Target, phosphoheptose isomerase (possibly one domain of it): MKDLVRRQLALSIATMQAVHDSDEIHDTMVEIGRLTADAMRNGKKLLVAGNGGSAADAQHLVAEFVVRLTVNRPALRAIALTTDTSILTATGNDFGYDAVFSRQIEALGQEGDVFLGISTSGNSPNILLGMAEARRLGLTTIGFTGNGGGKMREACDYNVIIPSTTTMNIQESHLALEHIFCMIVERFTFGMDFDKAPQIVSE

Starting antibody Fv, heavy chain (H:) and light chain (L:), each numbered sequentially as shown: VH: EVQLVQSGAEVKKPGASVKVSCKASGYTYTNNYFHWVRQAPGQGLEWMGRINFNVGSTNYAQKFQGRVTMTRDTSISTAYMELSRLRSDDTAVYYCARRFLEYWGQGTLVTVSS VL: QSVLTQPPSVSEAPRQRVTISCSGSSSNFGEHVVHWYQQLPGKAPKLLIYYDDDRPAGVSDRFSGSKSGTSASLAISGLQSEDEADYYCAAENNATLDVVFGGGTKLTVL

Modelled complex:
């Protein structure tokens, strides 16, 4: 069983190394960070969705925005679309589970907002319908994927595509990049070098 | 309606460079990638590489690494492909394409002759 | 570097069905998606099938795609004289997004 542990960790390391070596992922992370910070400064918000482990990732990312990451600063506007069980069960029951995110985007999305969808395959139907609704309403669409991006490659304005076909390794990299995404957004939003900036506390 | 309009035919000498443009119109949201594909006379299709139009990052087929440069100008919705140190076997029609190679430009004939 | 093998030519009678094969290396073809293109003489290629078996809007349902193991196939039913063209498969790597075209297949409708 130790060999299984070592082999699985080697796969995780190899995936993260490929992400580290990808200039495209780095350039995309900086650009989506910049555009999201611009949205925050214009009173707009981030909507995040995903399924299964990626639903938990959506909540995790939103908590980093709303509360803080590593330094005190004003709250950033973000909502996870994965948490209201009344919305999820009623939408699933009345309209089908494919609609659970698009219905919330219809209700909450405003032109200039950002929708970030997480799907390791890039082909999750409820995320794709969310992307279509977000585009119809004038939101910027961002995809965190793997497996070559799937249909989300067409549906998203920006794609962070993990160079892996293994769901577990894709999700590990997504979480790492989600932390980095929050770091980039808060730096652009508040114009600060966090290593040298004083704490900002909003009262 | 999506349209890709490429620059006109070019004649070049060996050792020169060529830069082909591809202007997109009729498209209101971004697809991330412009691809470049060439076809020598009587031959099949050959993928040269892609550019992420939104962020500017490029990936080139190994055969063209070091000779091809792909760029874009987002303000005029235009992608560019430059091929340097031309040889006679670079004579081909050069296509730009978007999405899953779904939308294709009309092609640009580049002739390399001494 | 991946190599995609297609038969150089196929022929079949009008109104019949033809399949065009596309074979990749056995080691990682399952890590690719396959797209299919039609190229009429003097024209740019036209997408027929993407993501192995999906058909874009405006493409006749006479065209269908499949992928199994290390092979992909384009099927054309109800052959018509206007189907005479070159047909290309392309494999796109799911990790790198690199694309490789097959050598092409010339379809003749006899």
């Amino acid at each position: 069983m130790k060999d299984l542990v070592r082999r699985q960790l080697a796969l995780s390391i190899a995936t993260m190394q490929a992400v580290h070596d990808s200039d495209e992922i780095h350039d995309t992370m900086v650009e989506i960070g910049r555009l999201t910070a611009d949205a925050m400064r214009n009173g707009k918000k981030l909507l995040v969705a995903g399924n299964g482990g990626s639903a938990a990732d959506a909540q995790h990312l939103v908590a980093e925005f709303v509360v803080r990451l590593t330094v005190n600063r004003p709250a950033l506007r973000a909502i996870a679309l994965t948490t209201d069980t009344s919305i999820l069960t009623a939408t699933g029951n009345d309209f089908g589970y494919d609609a659970v995110f698009s219905r919330q985007i219809e209700a909450l999305g405003q032109e200039g907002d950002v929708f970030l969808g997480i799907s390791t395959s890039g082909n999750s139907p409820n995320i794709l319908l969310g992307m279509a609704e977000a585009r119809r309403l004038g939101l910027t669409t961002i995809g965190f994927t793997g497996n070559g991006g799937g249909k989300m490659r067409e549906a998203c304005d920006y794609n962070v595509i993990i160079p892996s076909t293994t769901t577990m390794n894709i999700q590990e990299s997504h979480l790492a990049l989600e932390h980095i995404f929050c770091m980039i957004v808060e730096r652009f939003t508040f114009g600060m070098d966090f290593d040298k900036a004083p704490q900002i506390v909003s009262e | 309606e999506v349209q890709l309009v490429q620059s006109g035919a070019e004649v070049k000498k060996p050792g020169a460079s060529v830069k082909v443009s591809c202007k997109a119109s009729g498209y209101t949201y971004t697809n991330n990638y412009f691809h470049w594909v060439r076809q020598a006379p009587g031959q099949g299709l050959e993928w040269m590489g892609r550019i992420n139009f939104n962020v500017g990052s490029t990936n080139y087929a190994q055969k063209f690494q070091g000779r091809v440069t792909m760029t874009r100008d987002t303000s005029i919705s235009t992608a560019y492909m430059e091929l340097s140190r031309l040889r006679s076997d670079d004579t081909a029609v050069y296509y730009c394409a978007r999405r899953f190679l779904e939308y294709w430009g009309q092609g640009t004939l580049v002739t390399v002759s001494s | 570097q991946s190599v995609l093998t297609q038969p150089p030519s196929v022929s079949e009678a009008p109104r019949q069905r033809v399949t065009i094969s596309c074979s990749g290396s056995s080691s990682n073809f399952g890590e690719h998606v396959v797209h299919w293109y039609q190229q009429l003489p003097g024209k740019a290629p036209k997408l027929l099938i993407y993501y192995d078996d999906d058909r874009p809007a405006g493409v006749s349902d006479r065209f269908s795609g499949s992928k199994s193991g290390t092979s992909a196939s384009l099927a054309i039913s109800g052959l018509q004289s206007e189907d005479e063209a070159d047909y290309y498969c392309a494999a796109e790597n799911n990790a790198t997004l690199d694309v490789v075209f097959g050598g092409g297949t010339k379809l003749t409708v006899l």

The structures and every verdict on binding below are computed, not measured, so whether any of these designs really binds is unknown.

## Trial 1: heavy 57 and 100, light 50 and 95

The H:S57L + H:F100L + L:Y50R + L:A95E variant is built from the starting design, the first current lead. Toward the target, it is predicted to be much the weaker binder, so the lead stays. In the lead, H:Ser57 in CDR-H2 touches target Glu24 and hydrogen-bonds to Asp27, H:Phe100 in CDR-H3 lies against Arg153 and Glu154, and L:Ala95 in CDR-L3 sits on Pro163. L:Tyr50, a framework residue, has no steady contact. The variant's placement is too uncertain to read new contacts. One likely problem is L:Glu95, which sets a charge against nonpolar proline, but four edits came together and none can be singled out.

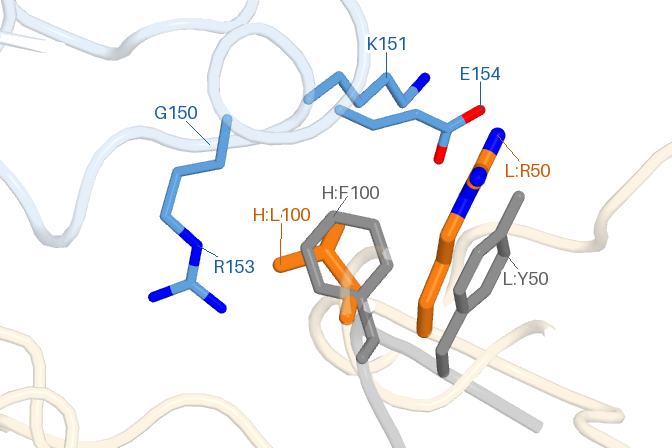
H:F100L and L:Y50R near target Gly150, Lys151, Arg153 and Glu154, with the old side chains gray, the new ones orange and the target's residues blue. Here and below, any dashes link polar atoms that lie close in one sampled model; the discussion ignores those that don't recur across predictions.

## Trial 2: heavy 29, 55 and 99, light 94

Introducing H:Y29D + H:V55L + H:R99Y + L:N94L into the binder lowers its predicted affinity for the target by a large margin, and the lead stays. H:Tyr29 in CDR-H1 rests on target Arg135, and H:Val55 in CDR-H2 covers Asp27, Thr28 and Tyr158. H:Arg99 in CDR-H3 forms a salt bridge with Glu154, while L:Asn94 touches Asn147 and pairs backbone to backbone with Gly148. No reliable pose shows what replaces these contacts. Losing the positive charge opposite Glu154 may contribute, though the edits are not separated.

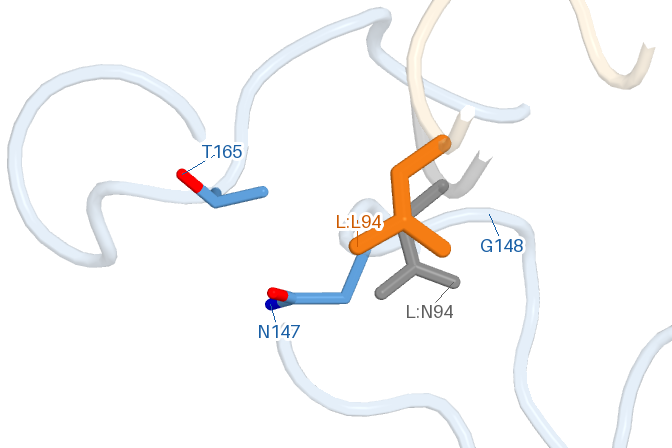
L:N94L near target Asn147, Gly148 and Thr165.

## Trial 3: light 54

Given L:D54N, the variant is expected to roughly equal the current lead in binding the target, so the lead stays. L:Asp54 in CDR-L2 makes a salt bridge with target Lys151. Asparagine is similar in size but uncharged, and it keeps no steady contact there. Because this edit stands alone, the reading is fairly clean: the salt bridge seems to add little to the prediction.

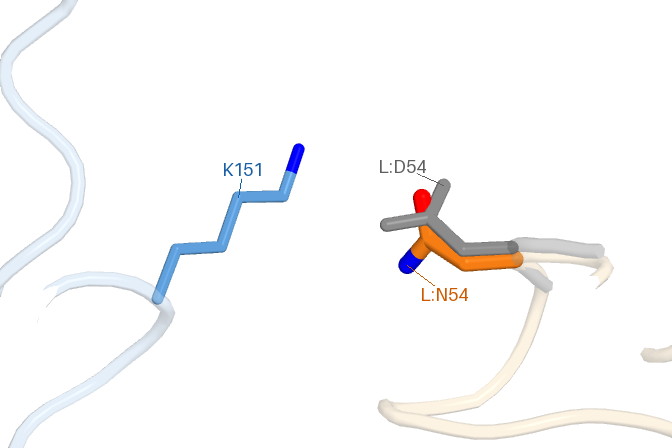
L:D54N beside target Lys151.

## Trial 4: heavy 29, 30 and 55, light 97

In the event of H:Y29G + H:T30P + H:V55N + L:L97D, affinity for the target will probably decrease, and by a lot. The lead stays. The edits remove H:Tyr29 from target Arg135 and replace H:Val55, which covers Asp27, Thr28 and Tyr158. H:Thr30 has no steady contact to lose. L:Leu97 in CDR-L3 sits against Gly148, where aspartate would bring a charge in place of a nonpolar side chain, a plausible source of trouble. The variant's own pose is unreliable, and the shares of the four edits remain unknown.

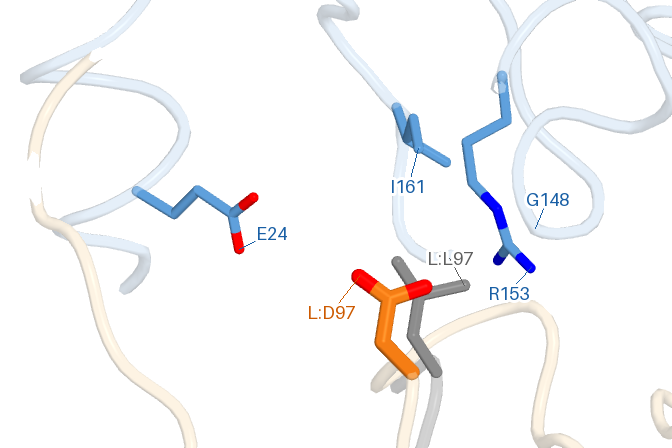
L:L97D, laid onto the earlier design's pose, near target Glu24, Gly148, Arg153 and Ile161.

## Trial 5: heavy 52 and 55

The H:N52D + H:V55S variant is built from the same lead. Toward the target, it is predicted to be by far the weaker binder, and the lead stays. H:Asn52 in CDR-H2 hydrogen-bonds to target Glu24, and H:Val55 nearby packs against Asp27, Thr28 and Tyr158. Aspartate at 52 would put a negative charge next to Glu24, so repulsion is a reasonable suspicion. Serine at 55 is also smaller and more polar than valine, and the trial cannot divide the loss between them. The new contacts cannot be read with confidence.

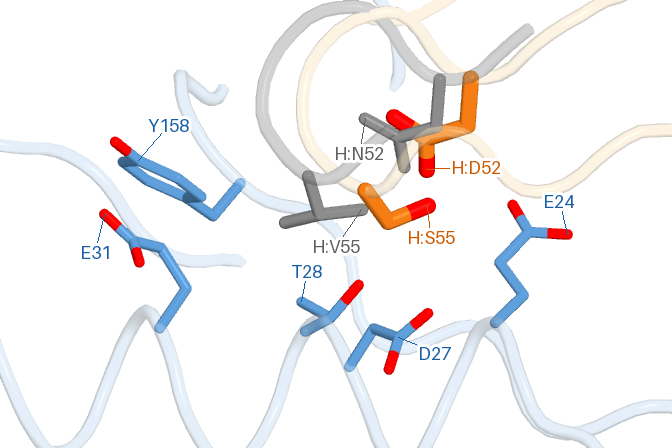
H:V55S and H:N52D near target Glu24, Asp27, Thr28, Glu31 and Tyr158.

## Trial 6: light 95

Introducing L:A95I into the binder raises its predicted affinity for the target, and L:Ile95 is carried forward in a new current lead. Alanine and isoleucine both pack on target Pro163 from CDR-L3. The larger nonpolar side chain probably covers the proline better. Elsewhere, H:Thr30 gains a contact with Asp157 and H:Tyr33 loses one with Arg153. The edit stands alone, so the gain belongs to it, whether it acts directly or through these shifts.

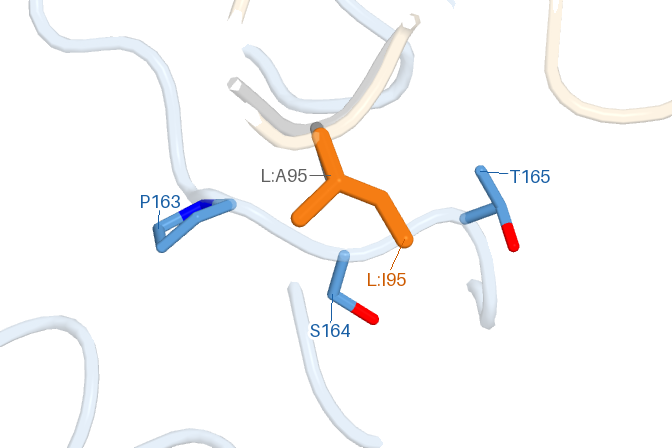
L:A95I near target Pro163, Ser164 and Thr165.

## Trial 7: heavy 54 and 55

Given H:N54E + H:V55S, the variant is expected to fall far short of the current lead in binding the target, so the lead stays. H:Asn54 in CDR-H2 hydrogen-bonds to the backbone of target Asp157 and packs on Tyr158, while H:Val55 now touches Asp27 and Glu31. Glutamate at 54 would bring a negative charge close to Asp157, which probably disfavors it. H:V55S is present too, so the blame stays shared, and no trustworthy pose shows the new arrangement.

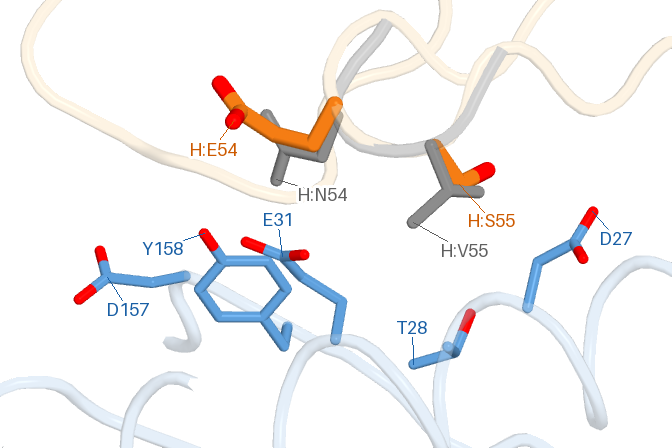
H:V55S and H:N54E, laid onto the earlier design's pose, near target Asp27, Thr28, Glu31, Asp157 and Tyr158.

## Trial 8: light 95

In the event of L:I95V, affinity for the target will probably stay about put, and the lead keeps L:Ile95. Valine, slightly smaller but still nonpolar, continues to pack on target Pro163. The contact between H:Thr30 and Asp157 disappears without a clear change in the prediction. This single edit suggests that either branched, nonpolar side chain suits the spot.

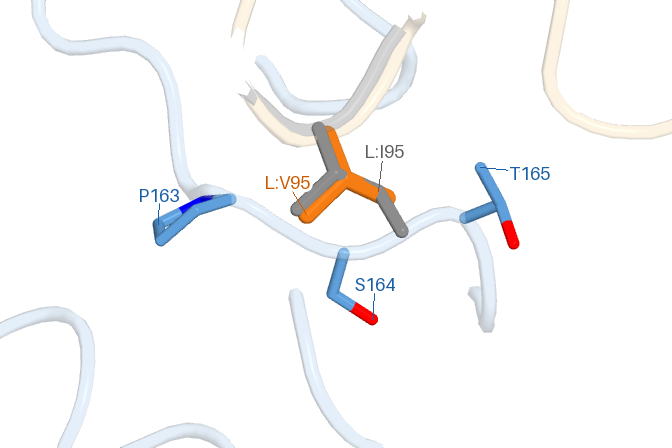
L:I95V near target Pro163, Ser164 and Thr165.

## Trial 9: heavy 99, light 94

The H:R99K + L:N94K variant is built from the current lead. Toward the target, it is predicted to be the stronger binder, and both lysines are carried forward. H:Lys99 still packs on target Glu154, although the salt bridge made by arginine is no longer seen. L:Lys94 keeps its contact with Asn147 and the backbone pairing with Gly148, and adds Thr165. Lysine's longer side chain may explain that added reach, but the pair was tried together, so the gain cannot be assigned to either edit.

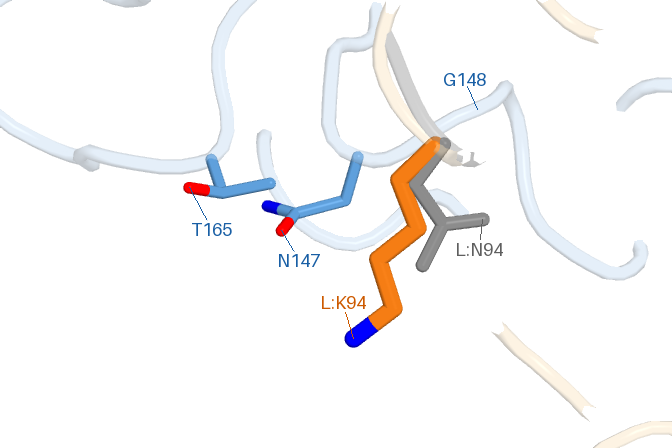
L:N94K near target Asn147, Gly148 and Thr165.

## Trial 10: heavy 29, 57 and 99, light 95

Introducing H:Y29F + H:S57A + H:K99R + L:I95A into the binder lowers its predicted affinity for the target by a large margin, and the lead stays. H:Tyr29 both packs on and hydrogen-bonds to target Arg135, and phenylalanine, which lacks the hydroxyl, holds no steady contact. H:Ala57 still touches Glu24 but loses the hydrogen bond to Asp27. H:Arg99 still packs on Glu154. L:Ala95 keeps Pro163 but gives up Ser164. Several small losses coincide, and none is isolated.

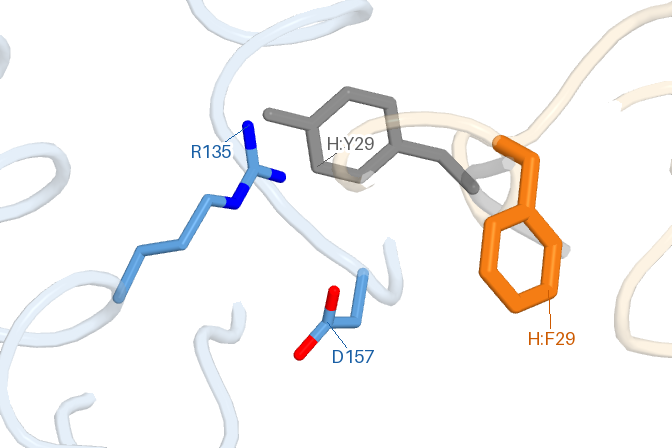
H:Y29F near target Arg135 and Asp157.

## Trial 11: heavy 29, 54 and 59, light 92

Given H:Y29F + H:N54S + H:N59H + L:E92H, the variant is expected to fall plainly short of the current lead in binding the target, so the lead stays. H:Phe29 again loses Arg135. H:Ser54 still touches Tyr158 but drops the hydrogen bond to the backbone of Asp157, and H:His59 loses a marginal contact with Glu24. L:Glu92 in CDR-L3 forms a salt bridge with Arg153; histidine lacks the negative charge for it, a likely part of the cost. A new salt bridge from H:Arg50 to Glu24 does not make up for the combined losses.

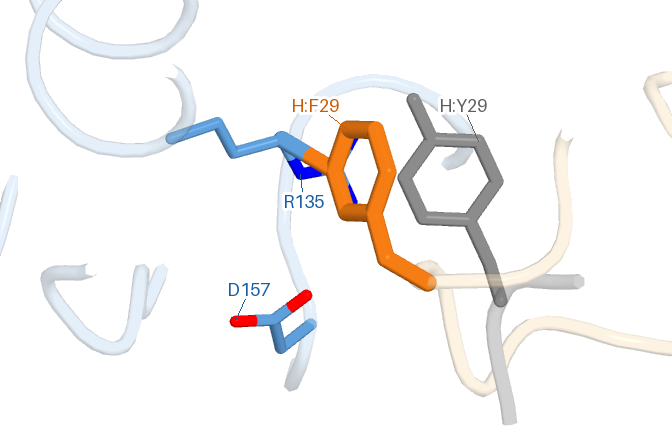
H:Y29F near target Arg135 and Asp157.

## Trial 12: heavy 32, light 54

In the event of H:N32S + L:D54Y, affinity for the target will probably decrease sharply, and the lead stays. H:Asn32 in CDR-H1 makes only glancing contact with target Arg153, while L:Asp54 packs on Lys151 and bridges to it. Losing that charge is unlikely to be the whole story, since L:D54N alone left the prediction about level. The bulk of tyrosine may matter, but H:N32S is a confounder, and the variant's pose is too uncertain to decide.

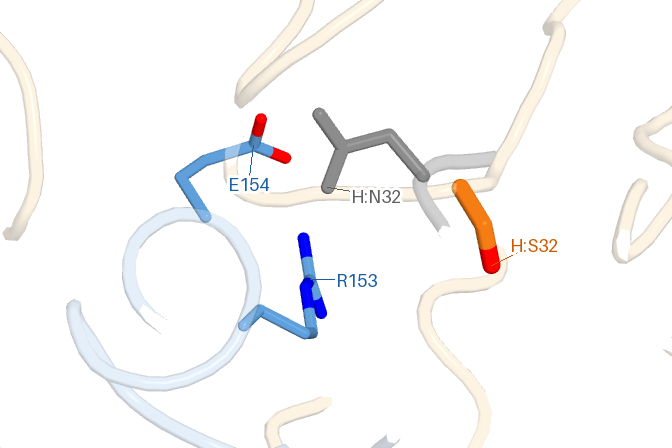
H:N32S, laid onto the earlier design's pose, near target Arg153 and Glu154.

## Trial 13: heavy 29, 31, 32 and 54

The H:Y29P + H:N31G + H:N32Q + H:N54R variant is built from the current lead. Toward the target, it is predicted to be the stronger binder, and all four edits are carried forward. H:Pro29 gives up Arg135, but H:Thr30 now packs there and hydrogen-bonds to the backbone of Glu154. H:Gly31 pairs backbone to backbone with Cys156, and H:Gln32 packs on and hydrogen-bonds to Asn159. H:Arg54 keeps the hydrogen bond to the backbone of Asp157 and adds a salt bridge with its side chain, a natural match of opposite charges. The gain belongs to the set, not to any one edit.

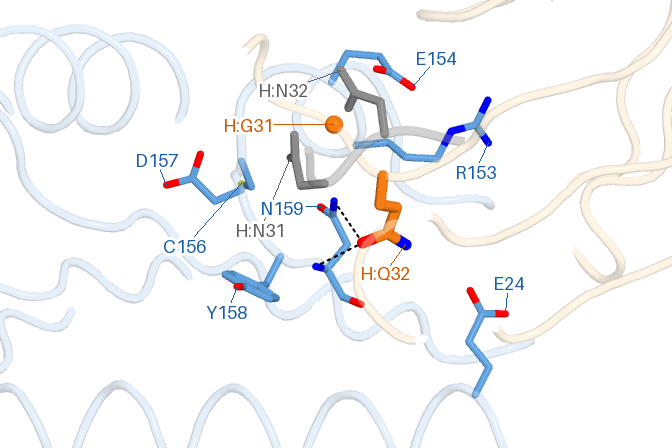
H:N32Q and H:N31G near target Glu24, Arg153, Glu154, Cys156, Asp157, Tyr158 and Asn159.

## Trial 14: heavy 50, 99 and 100, light 97

Introducing H:R50Y + H:K99R + H:F100Y + L:L97W into the binder lowers its predicted affinity for the target by a large margin, and the lead stays. H:Tyr100 gains a hydrogen bond to the backbone of Lys151 but leaves Arg153, and L:Trp97 reaches Gly148, Arg153 and Ile161. Against that, H:Arg99 holds Glu154 more loosely, H:Tyr33 loses its packing on Glu24, and L:Lys94 loses Asn147. H:Tyr50 touches Glu24 as lightly as arginine did. Contacts alone don't account for so large a drop; the bulk of tryptophan may disturb its neighbors.

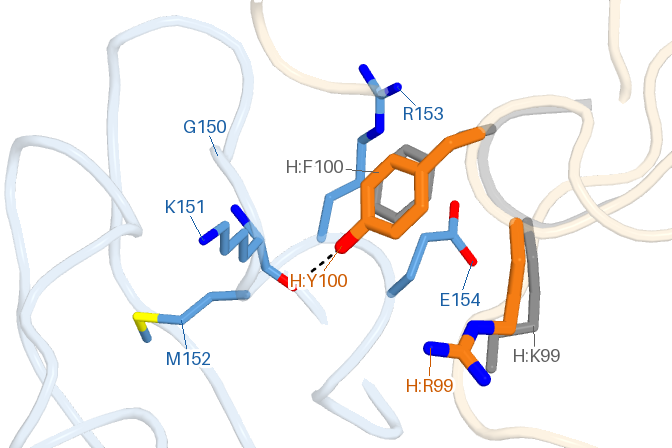
H:F100Y and H:K99R near target Gly150, Lys151, Met152, Arg153 and Glu154.

## Trial 15: heavy 30, 52 and 57, light 31

Given H:T30E + H:N52H + H:S57Y + L:E31T, the variant is expected to fall far short of the current lead in binding the target, so the lead stays. H:Glu30 loses Arg135, Ala155 and the backbone of Glu154, and its negative charge near Glu154 is a likely handicap. The pairing of H:Gly31 with Cys156 and the hydrogen bonds from H:Gln32 to Asn159 vanish too, though H:Gln32 finds Glu154 instead. H:His52 barely reaches Glu24. H:Tyr57 gains Asp23 and a hydrogen bond to Asp27, and L:Thr31 grazes Thr165, without rescuing the prediction.

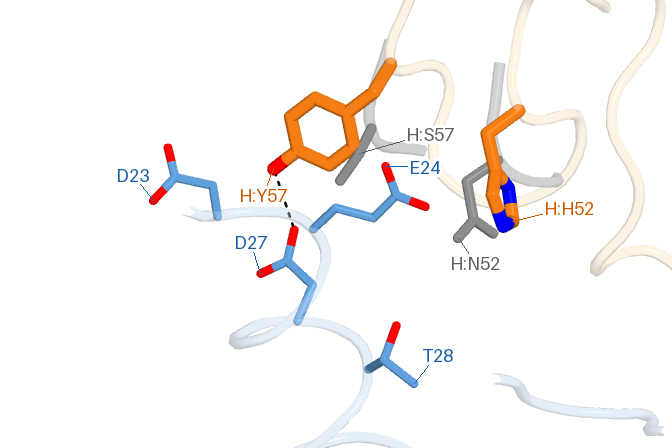
H:S57Y and H:N52H near target Asp23, Glu24, Asp27 and Thr28.

The overall best is the design from trial 13, predicted to bind far better than the start. It carries H:Y29P + H:N31G + H:N32Q + H:N54R + H:R99K + L:N94K + L:A95I.

Final design, heavy and light chains: VH: EVQLVQSGAEVKKPGASVKVSCKASGYTPTGQYFHWVRQAPGQGLEWMGRINFRVGSTNYAQKFQGRVTMTRDTSISTAYMELSRLRSDDTAVYYCARKFLEYWGQGTLVTVSS VL: QSVLTQPPSVSEAPRQRVTISCSGSSSNFGEHVVHWYQQLPGKAPKLLIYYDDDRPAGVSDRFSGSKSGTSASLAISGLQSEDEADYYCAAENKITLDVVFGGGTKLTVL

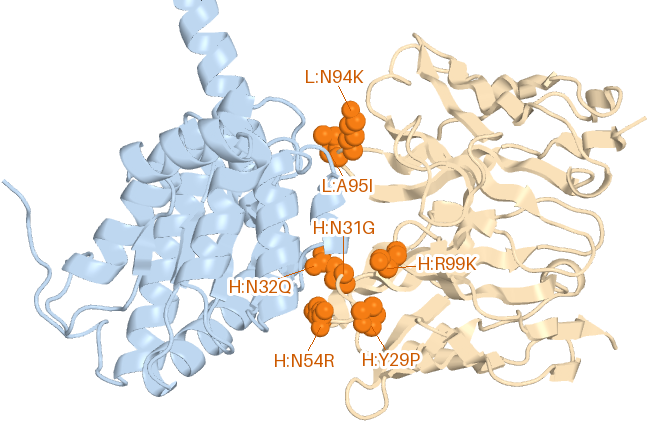
The whole final complex, with the target pale blue, the binder pale orange and the side chains that differ from the start shown as orange spheres.

## What this target wants from a binder

The predictions favor a heavy chain that follows the target's charges. CDR-H2 faces acidic Glu24, Asp27 and Asp157: keep asparagine at H:52, and prefer arginine at H:54. Acids at either position appear only in variants with large predicted losses, though always beside H:V55S. Keep valine at H:55, since leucine, asparagine and serine all appear in much weaker combinations. At H:99, a positive side chain suits Glu154, with lysine the current choice over arginine. Keep phenylalanine at H:100, where neither leucine nor tyrosine has helped in combination.

In CDR-H1, the favored set is proline, threonine, glycine and glutamine at H:29 to H:32, which works along Arg135, Glu154, Cys156 and Asn159. Tyrosine at H:29 is dispensable within that set, and glutamate at H:30 is best avoided.

On the light chain, the clearest lesson is L:95: a branched, nonpolar side chain, isoleucine or valine, over Pro163. Lysine at L:94 is favored as part of a pair, glutamate at L:92 answers Arg153, and leucine at L:97 is the safe choice by Gly148. L:Asp54 tolerates asparagine, but tyrosine there is a risk. Most of the other lessons rest on edits made together, so single edits at H:54, H:55 and L:94 would teach the most next.